# Designing a minibinder against LiaR

The surface covered by the binder consists of a short strand, the loops beside it and several surrounding helices. The strand offers backbone hydrogen bonds, while the helices present a mixture of nonpolar and charged side chains. This surface belongs to the transcriptional regulatory protein LiaR from Palleronia marisminoris.

Target sequence: MSGPRYEPPTAPSARRAIYFDGSGLYFSETLLAAIAREFAELSVFCTRDSDYRHHPEIQLVLVAPDRMTEFGTVVTELMSVIPSARLVFCYEHEDQARAMFAEHRTRIVEQDISLMPTNVRLDTWMSYIRLFLQGQTLIATSLIGAVEDCGRATRSRSSSPALQKLTAREAEILALAAQGEQNKLIASQLKISEHTVKLHMHRVIRKLGVRNRTEAAHFLMRSAS

Starting minibinder, 63 residues: MKKKRLFKFMYELFDKNNKPVAIMFSHTPFKTDDDGTVELSLPIGDDPDGEIRARLISITPIR

This is the structural model for those sequences.
């Protein structure tokens, strides 16, 4: 006997949700059903299905391309009700998305807003959503504009060239060390050995041109401000 | 919600030909291999096989 899947009807504990703000023109029932199947632990609904104001656990909002011209209004409305949700503005045409990014650059960066194309395969949709659910914000380089700002169109004030030499793992370890975490805890959080943490810290110290871990932490706090 | 978030990390993403393809932000360090490789299956660059490398370009304190 194959047992049915049981989802207990826990009225006070709303499931985490993905909300699609837009019509079925952009967010078809077929697309949403596939996303709900891929992320079975989440509720997936769109504007036609329910009022987002009744869903306190919305994690992620994807906004349809035809609402891009209303960017400021849409962001203000959503953030007033679900300020913890991540916002993604979907686009069909790069020139529209590029213009919107240029106009609203500071707000997009400061509020962790992503831009995503809609005309992609289903597996690409899943990859984007997975990235957003992991807490990442993404903006394609093609939307950013001027050549010298490519890859740095979002502000990179006072980033030291030495910090740019760090690998992502080295930056992780330095940031945790600067917060006062001991090597044992850093190792546990990153699921690596203490020996590996020490090796990375040694490389950080060398790459930053400082004398020890304390100076490296100071370098980060001063350079990152 | 136990983890304190003190920093915003900004990464530049590159395809296998070192062509920049995206800017990525996170409030937690992004997990990579030891060489900085990030496995993303995104069709942002010219590489359908999807191996993307990340380079940290900024760490900004959250006040």
């Amino acid at each position: 006997m194959s047992g049915p899947r049981y989802e207990p009807p826990t009225a006070p504990s709303a499931r985490r949700a993905i909300y699609f703000d837009g019509s079925g023109l952009y967010f078809s029932e077929t697309l949403l059903a596939a996303i709900a199947r891929e992320f079975a632990e989440l509720s997936v609904f769109c504007t036609r299905d329910s009022d987002y104001r009744h869903h306190p656990e919305i994690q992620l909002v994807l906004v349809a391309p035809d609402r891009m011209t209303e960017f400021g209004t849409v962001v203000t409305e959503l953030m007033s009700v679900i300020p913890s949700a991540r916002l993604v503005f979907c686009y069909e045409h790069e020139d529209q998305a590029r213009a919107m990014f240029a106009e609203h650059r500071t707000r997009i960066v400061e509020q962790d807003i992503s831009l995503m194309p809609t005309n992609v395969r289903l597996d690409t949709w899943m990859s984007y959503i997975r990235l957003f659910l992991q807490g990442q914000t993404l903006i394609a380089t093609s939307l950013i504009g001027a050549v010298e700002d490519c890859g740095r169109a979002t502000r990179s004030r006072s980033s030291s060239p030495a910090l740019q030499k760090l690998t992502a793992r080295e930056a992780e370890i330095l940031a945790l060390a600067a917060q006062g975490e001991q090597n044992k805890l850093i190792a546990s959080q990153l699921k690596i050995s203490e020996h590996t943490v020490k090796l990375h810290m040694h490389r950080v110290i060398r790459k930053l041109g400082v004398r020890n871990r304390t100076e490296a932490a100071h370098f980060l706090m001063r350079s990152a401000s | 919600m136990k983890k304190k978030r003190l920093f915003k990390f900004m990464y530049e993403l590159f395809d296998k030909n070192n062509k920049p393809v995206a800017i990525m932000f996170s409030h937690t360090p992004f997990k990579t291999d030891d060489d900085g490789t990030v496995e993303l299956s995104l069709p942002i660059g010219d590489d359908p096989d999807g191996e993307i490398r990340a380079r940290l370009i900024s760490i900004t304190p959250i006040r």

All structures and binding outcomes here come from computational prediction, and none has been tested in an assay. Each mutant is compared with the parent, the best design up to that point. Replacements are always in the binder.

## The paired strands and neighboring loops

The first mutant combines F25L and S26Y in the binder's second strand, which pairs with the target's strand. F25 lies against target V109 and T137 and shares a backbone hydrogen bond with T137, while S26 hydrogen-bonds to target Q136. Predicted affinity is far lower, and the mutant cannot be placed reliably on the target. Shrinking the aromatic anchor or crowding the serine's site could each be responsible.

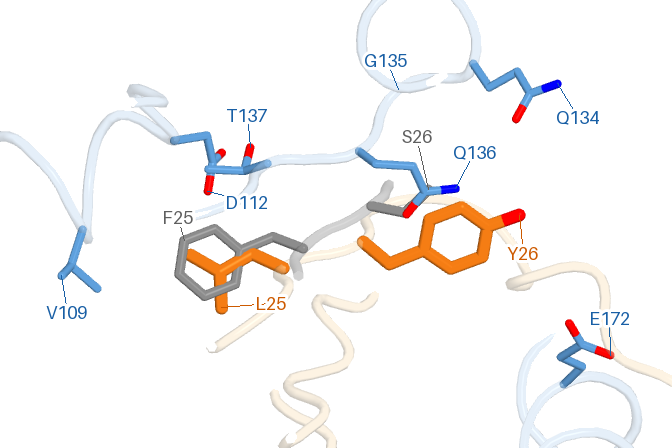
F25L and S26Y near target V109, Q136 and T137, with old side chains in gray, new ones in orange and target residues in blue. Each close-up shows one of several predicted models, with close polar atoms joined by dashes; the text counts only contacts that most of the models share.

P43K replaces a loop proline that rests on target T124. This mutant is predicted to bind better and becomes the parent. K43 lies against target D123 and makes backbone hydrogen bonds to T124 and S127, while binder P48 gains contact with target R121. Unlike proline, lysine has a backbone NH and allows more conformations, which may help the loop fit the helix.

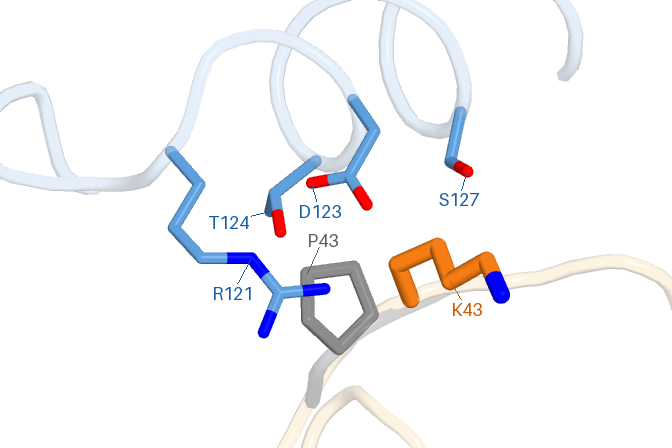
P43K with target R121, D123, T124 and S127, the old binder superimposed on the new pose.

I23V, T32S and P48E come together. I23 pairs through its backbone with target I139 and touches I144. In the loops, the backbone of T32 bonded to target R169 in the starting design, and P48 rests on R121. The combination is superior by the score, so all three are carried forward. V23 preserves the isoleucine's contacts, S32 has no lasting partner, and E48 only grazes R121. The backbone of binder G45 gains a bond to target Y128, while K43 loses its bond to T124. No single replacement can be credited.

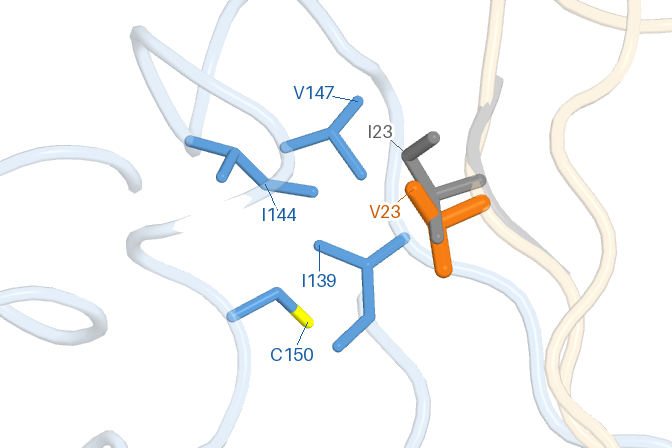
I23V among target I139, I144, V147 and C150.

## The first strand and the helical surface

M10L changes a first-strand methionine that touches target T154. The mutant is expected to be a weaker binder and is set aside. L10 only brushes target V147, and binder I44 and G45 lose their contacts with target Y128, although binder R5 gains a salt bridge to target D112. The cost may come from these distant changes more than from position 10 itself.

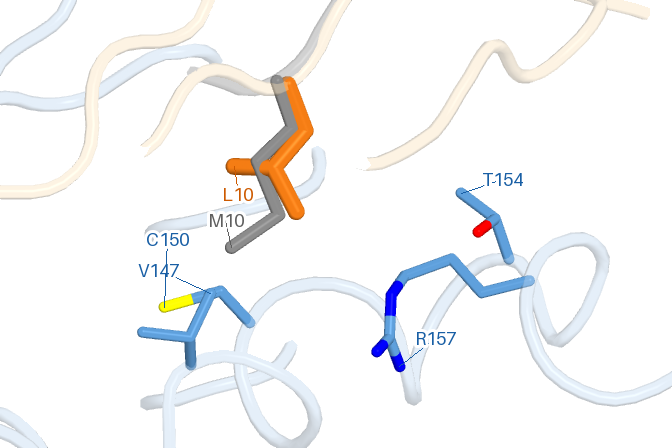
M10L beside target V147, C150 and T154.

Next come F9Y and G45F. In the parent, F9 makes only light contact with target E172 and A175, and the backbone of loop residue G45 bonds to target Y128. Together they are predicted to boost binding, and both are kept. Y9 packs against target A168 and E172 and hydrogen-bonds to E172, while F45 covers target L138. The binder also shifts, bringing its F7 onto target E172 and L176 and its M10 onto V147. A hydroxyl facing a carboxylate and a ring covering a leucine are both plausible gains, but their shares cannot be separated.

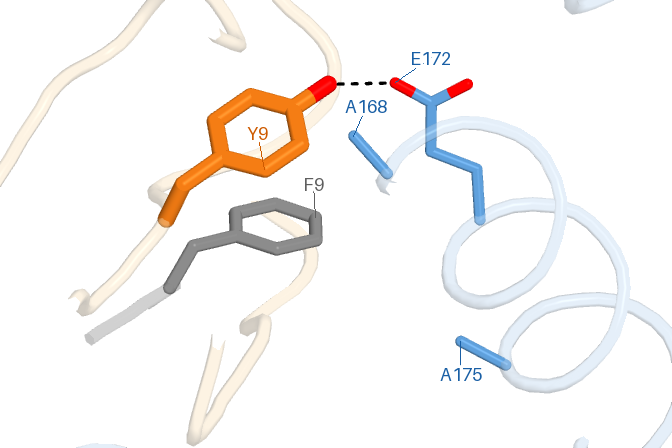
F9Y with target A168, E172 and A175.

## Along the second strand

V21N alters a residue that bonds to target T141 through its backbone. Predicted affinity is much lower, and valine stays. N21 retains those bonds, but binder Y9 loses its hydrogen bond to target E172, and F7 leaves E172 and L176. Asparagine favors strands much less than valine does, so it may unsettle how the sheet sits on the target.

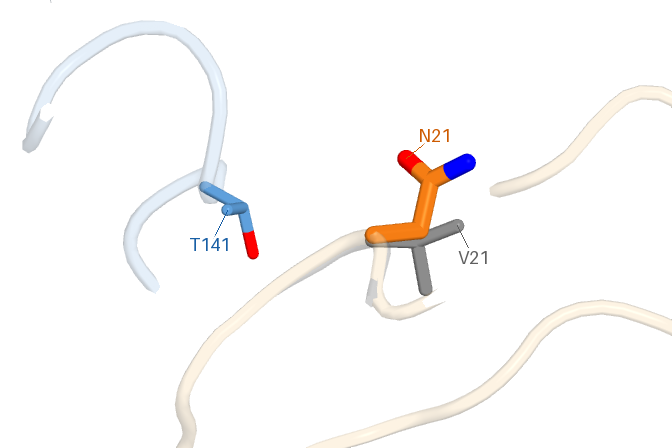
V21N next to target T141.

M24L replaces a methionine lying against target Q136 and L138. Predicted binding is essentially unchanged, so the parent is retained. Leucine touches the same residues, suggesting that either medium-sized nonpolar side chain can fill this site.

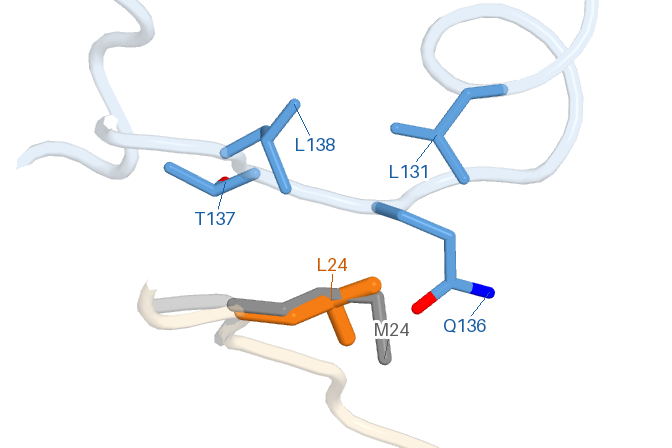
M24L near target L131, Q136, T137 and L138.

## Loops around the rim

L6R and G36V affect loop residues with only glancing contacts, L6 with target Q189 and L190, and G36 with the target stretch from Q164 to T167. The pair is far inferior by the score and is dropped. R6 finds no stable partner, and V36 meets target L131 in a shifted pose. Binder E39 gains a salt bridge to target R130, but the bond from binder Y9 to target E172 disappears, as does the packing of binder V23 on target V147. The loop may need glycine's flexibility, though L6R could also be responsible.

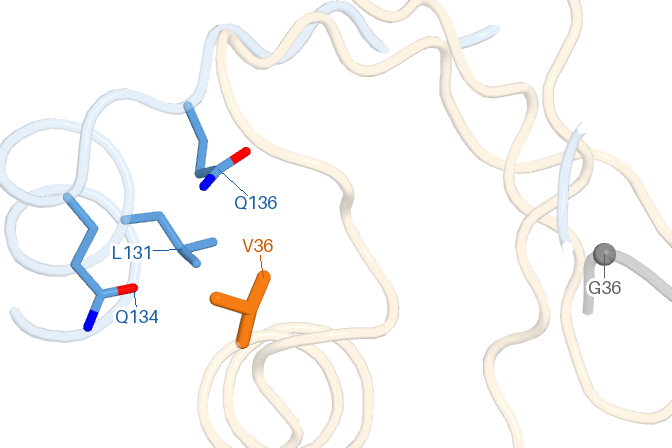
G36V near target L131, Q134 and Q136, the old binder superimposed on the new pose.

P20E changes the loop residue just before the second strand, which hardly reaches target T141. The mutant is expected to bind about as well as the parent and is not adopted. E20 packs against T141, while binder I44 loses contact with target S127 and Y128, so gains and losses may cancel.

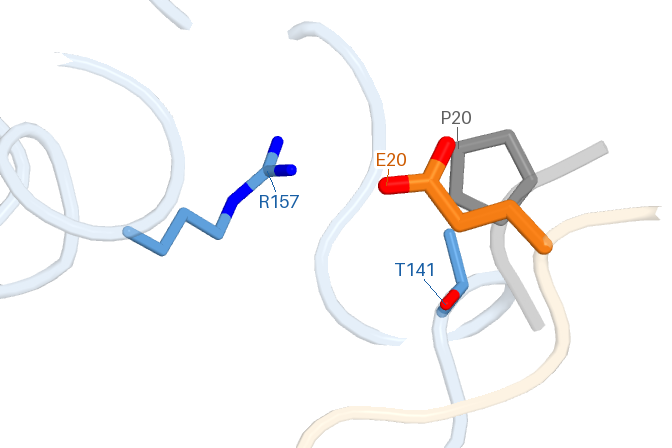
P20E with target T141 and R157.

I44L replaces a loop isoleucine nestled against target S127, Y128 and L138. Predicted affinity is similar, and isoleucine stays. L44 still lies on Y128 and L138 and adds a backbone bond to Y128, while binder M10 and M24 lose some packing. This patch appears to accept either branching pattern.

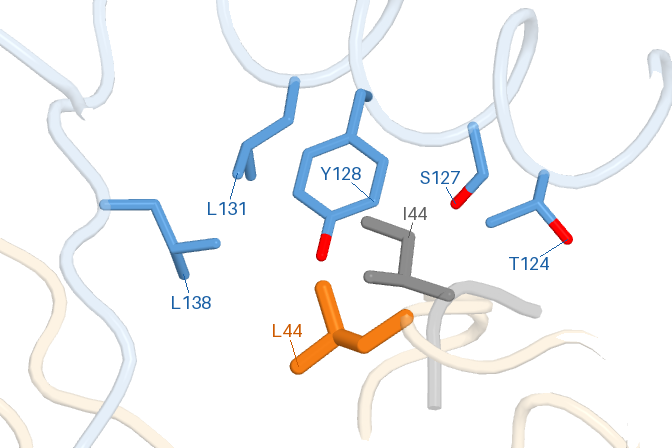
I44L among target S127, Y128, L131 and L138.

Another mutant carries M1F, P20R and F30N, all in loops. M1 has no regular partner, P20 skims target T141, and F30 rests on target Q136. These replacements are predicted to diminish binding sharply and are discarded. No dependable pose emerges. Losing the F30 ring is a reasonable suspect, since position 20 has tolerated glutamate, but arginine there and phenylalanine at position 1 are not cleared.

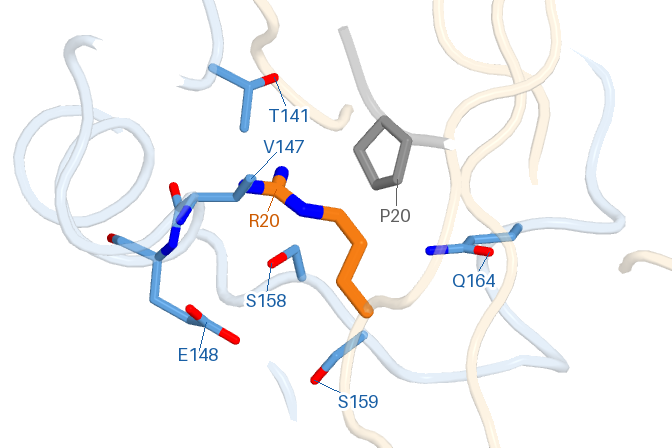
P20R near target T141, V147 and E148, the mutant superimposed on the parent's pose.

## Side chains across the sheet

S58A removes a hydroxyl from the fourth strand, where serine lightly touches target T154 and S156. The mutant is level with the parent by the score and is not kept. A58 merely grazes target L163, so this position probably contributes little with either residue.

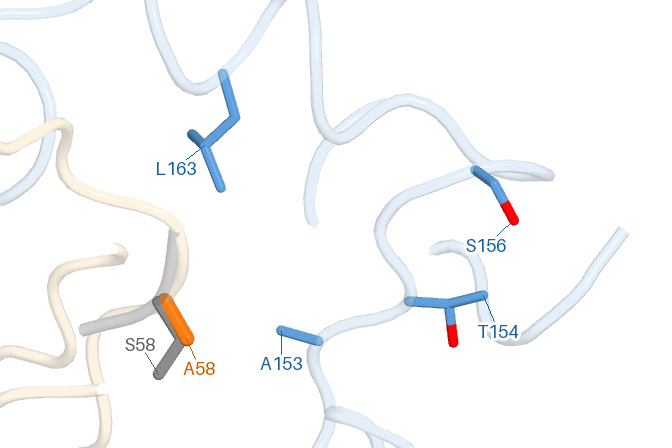
S58A near target T154, S156 and L163.

A22Y enlarges a second-strand alanine that touches target L138 and bonds through its backbone to T141. The mutant is predicted to bind worse, and alanine remains. Y22 hydrogen-bonds to target Y128 and packs against L138 and A140, but the bond to T141 is gone. The large ring probably disturbs the close approach of the strands, at a cost its new contacts do not repay.

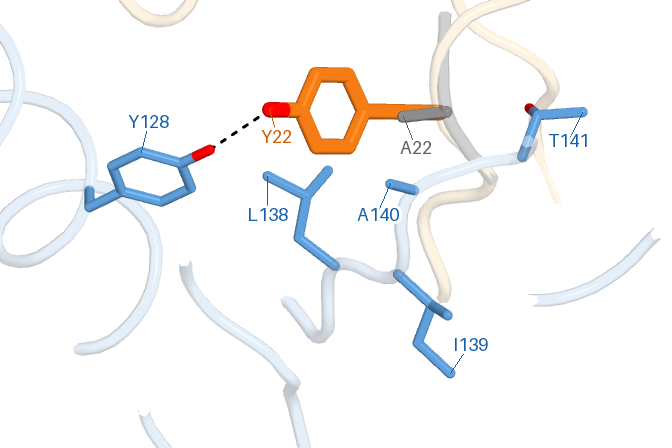
A22Y with target Y128, L138, A140 and T141.

M10Y revisits the methionine, which in this parent lies on target V147 and C150. Predicted affinity is about the same, and the parent stands. Y10 gives up both contacts and only brushes target V109, suggesting that this packing is dispensable.

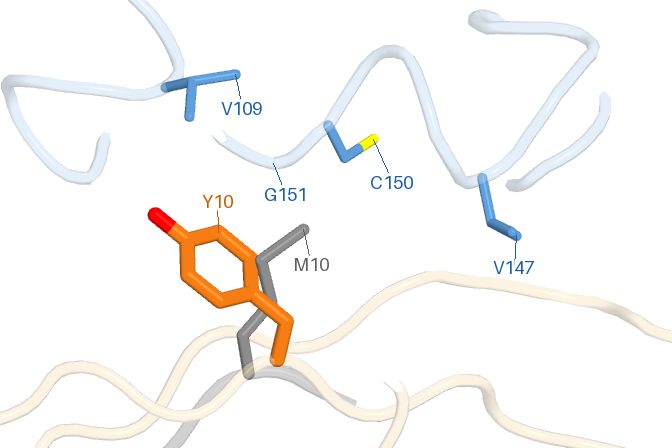
M10Y near target V109, V147 and C150.

L13F and P61L lie in the first and fourth strands, where L13 just reaches target L138 and P61 just reaches target Q179. This mutant is expected to be a much weaker binder and is rejected. F13 packs against L138, whereas L61 has no persistent contact. Binder D34, I57 and I59 lose their contacts with target K207, Q164 and E172, respectively. Either replacement might have loosened that side of the interface.

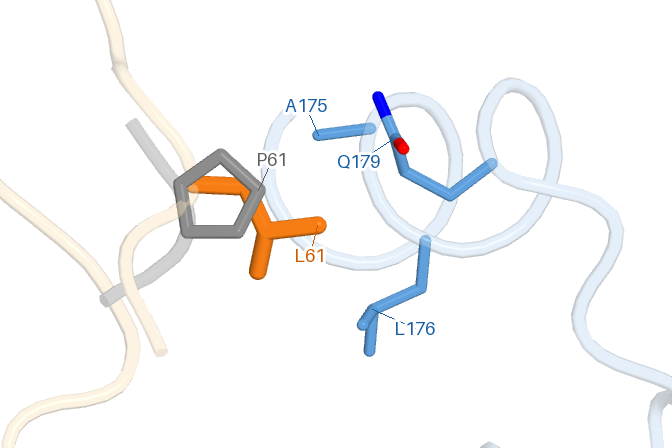
P61L near target A175, L176 and Q179.

K2R, M10D and D34P are tested together. K2 makes no steady contact, M10 covers target V147 and C150, and the backbone of loop residue D34 bonds to target K207. Predicted binding hardly changes, and none is carried forward. R2 and D10 have no lasting partners, while P34 keeps the K207 bond, presumably through its carbonyl. Tolerance of aspartate again suggests that position 10 is not an anchor, and leaves the earlier leucine result without a clear local explanation.

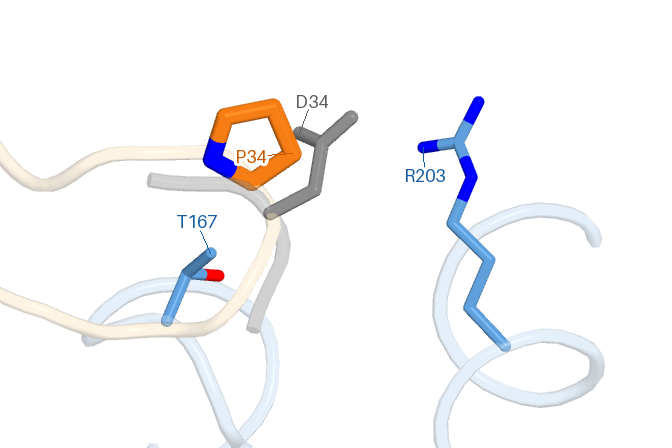
D34P near target T167 and R203.

## The interface as a whole

The best design comes from the F9Y and G45F mutant and also carries I23V, T32S, P43K and P48E. It is predicted to bind far better than the starting design, with a confidently modelled interface.

Final sequence: MKKKRLFKYMYELFDKNNKPVAVMFSHTPFKSDDDGTVELSLKIFDDEDGEIRARLISITPIR

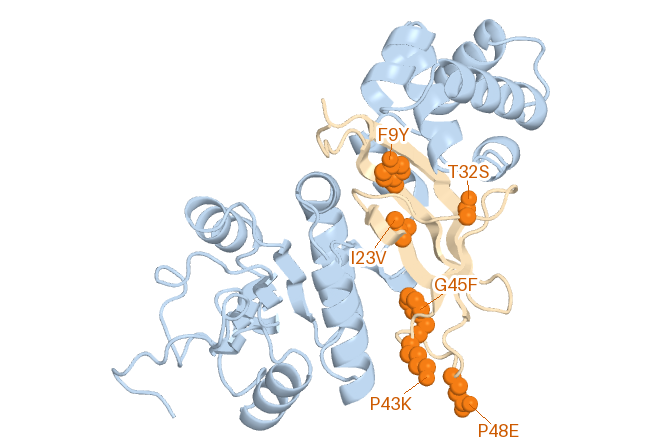
The final complex, with the target in pale blue, the binder in pale orange and side chains that differ from the start as orange spheres.

The predictions favor a binder whose residues 21 to 25 pair with target T137, I139 and T141. That segment suits strand-forming valine at 21, small alanine at 22, branched nonpolar residues at 23, and methionine or leucine at 24. F25 and S26 are best preserved as a pair.

On one flank, the favored design has F7 and Y9 against the target helix bearing E172, with Y9 supplying a hydrogen bond, while binder K8 forms a salt bridge to target D112. On the other, the predictions favor lysine over proline at 43, isoleucine or leucine at 44, and F45 over target L138, the last tested only alongside Y9.

Binder position 58 accepts serine or alanine, and position 10 accepts several residues, though leucine fares worse in the predictions. They also argue against asparagine at 21, tyrosine at 22, and the tested combinations that replace F25, F30, G36 or P61. Above all, they discourage gaining new contacts at the expense of the strand pairing or the fit along the helices.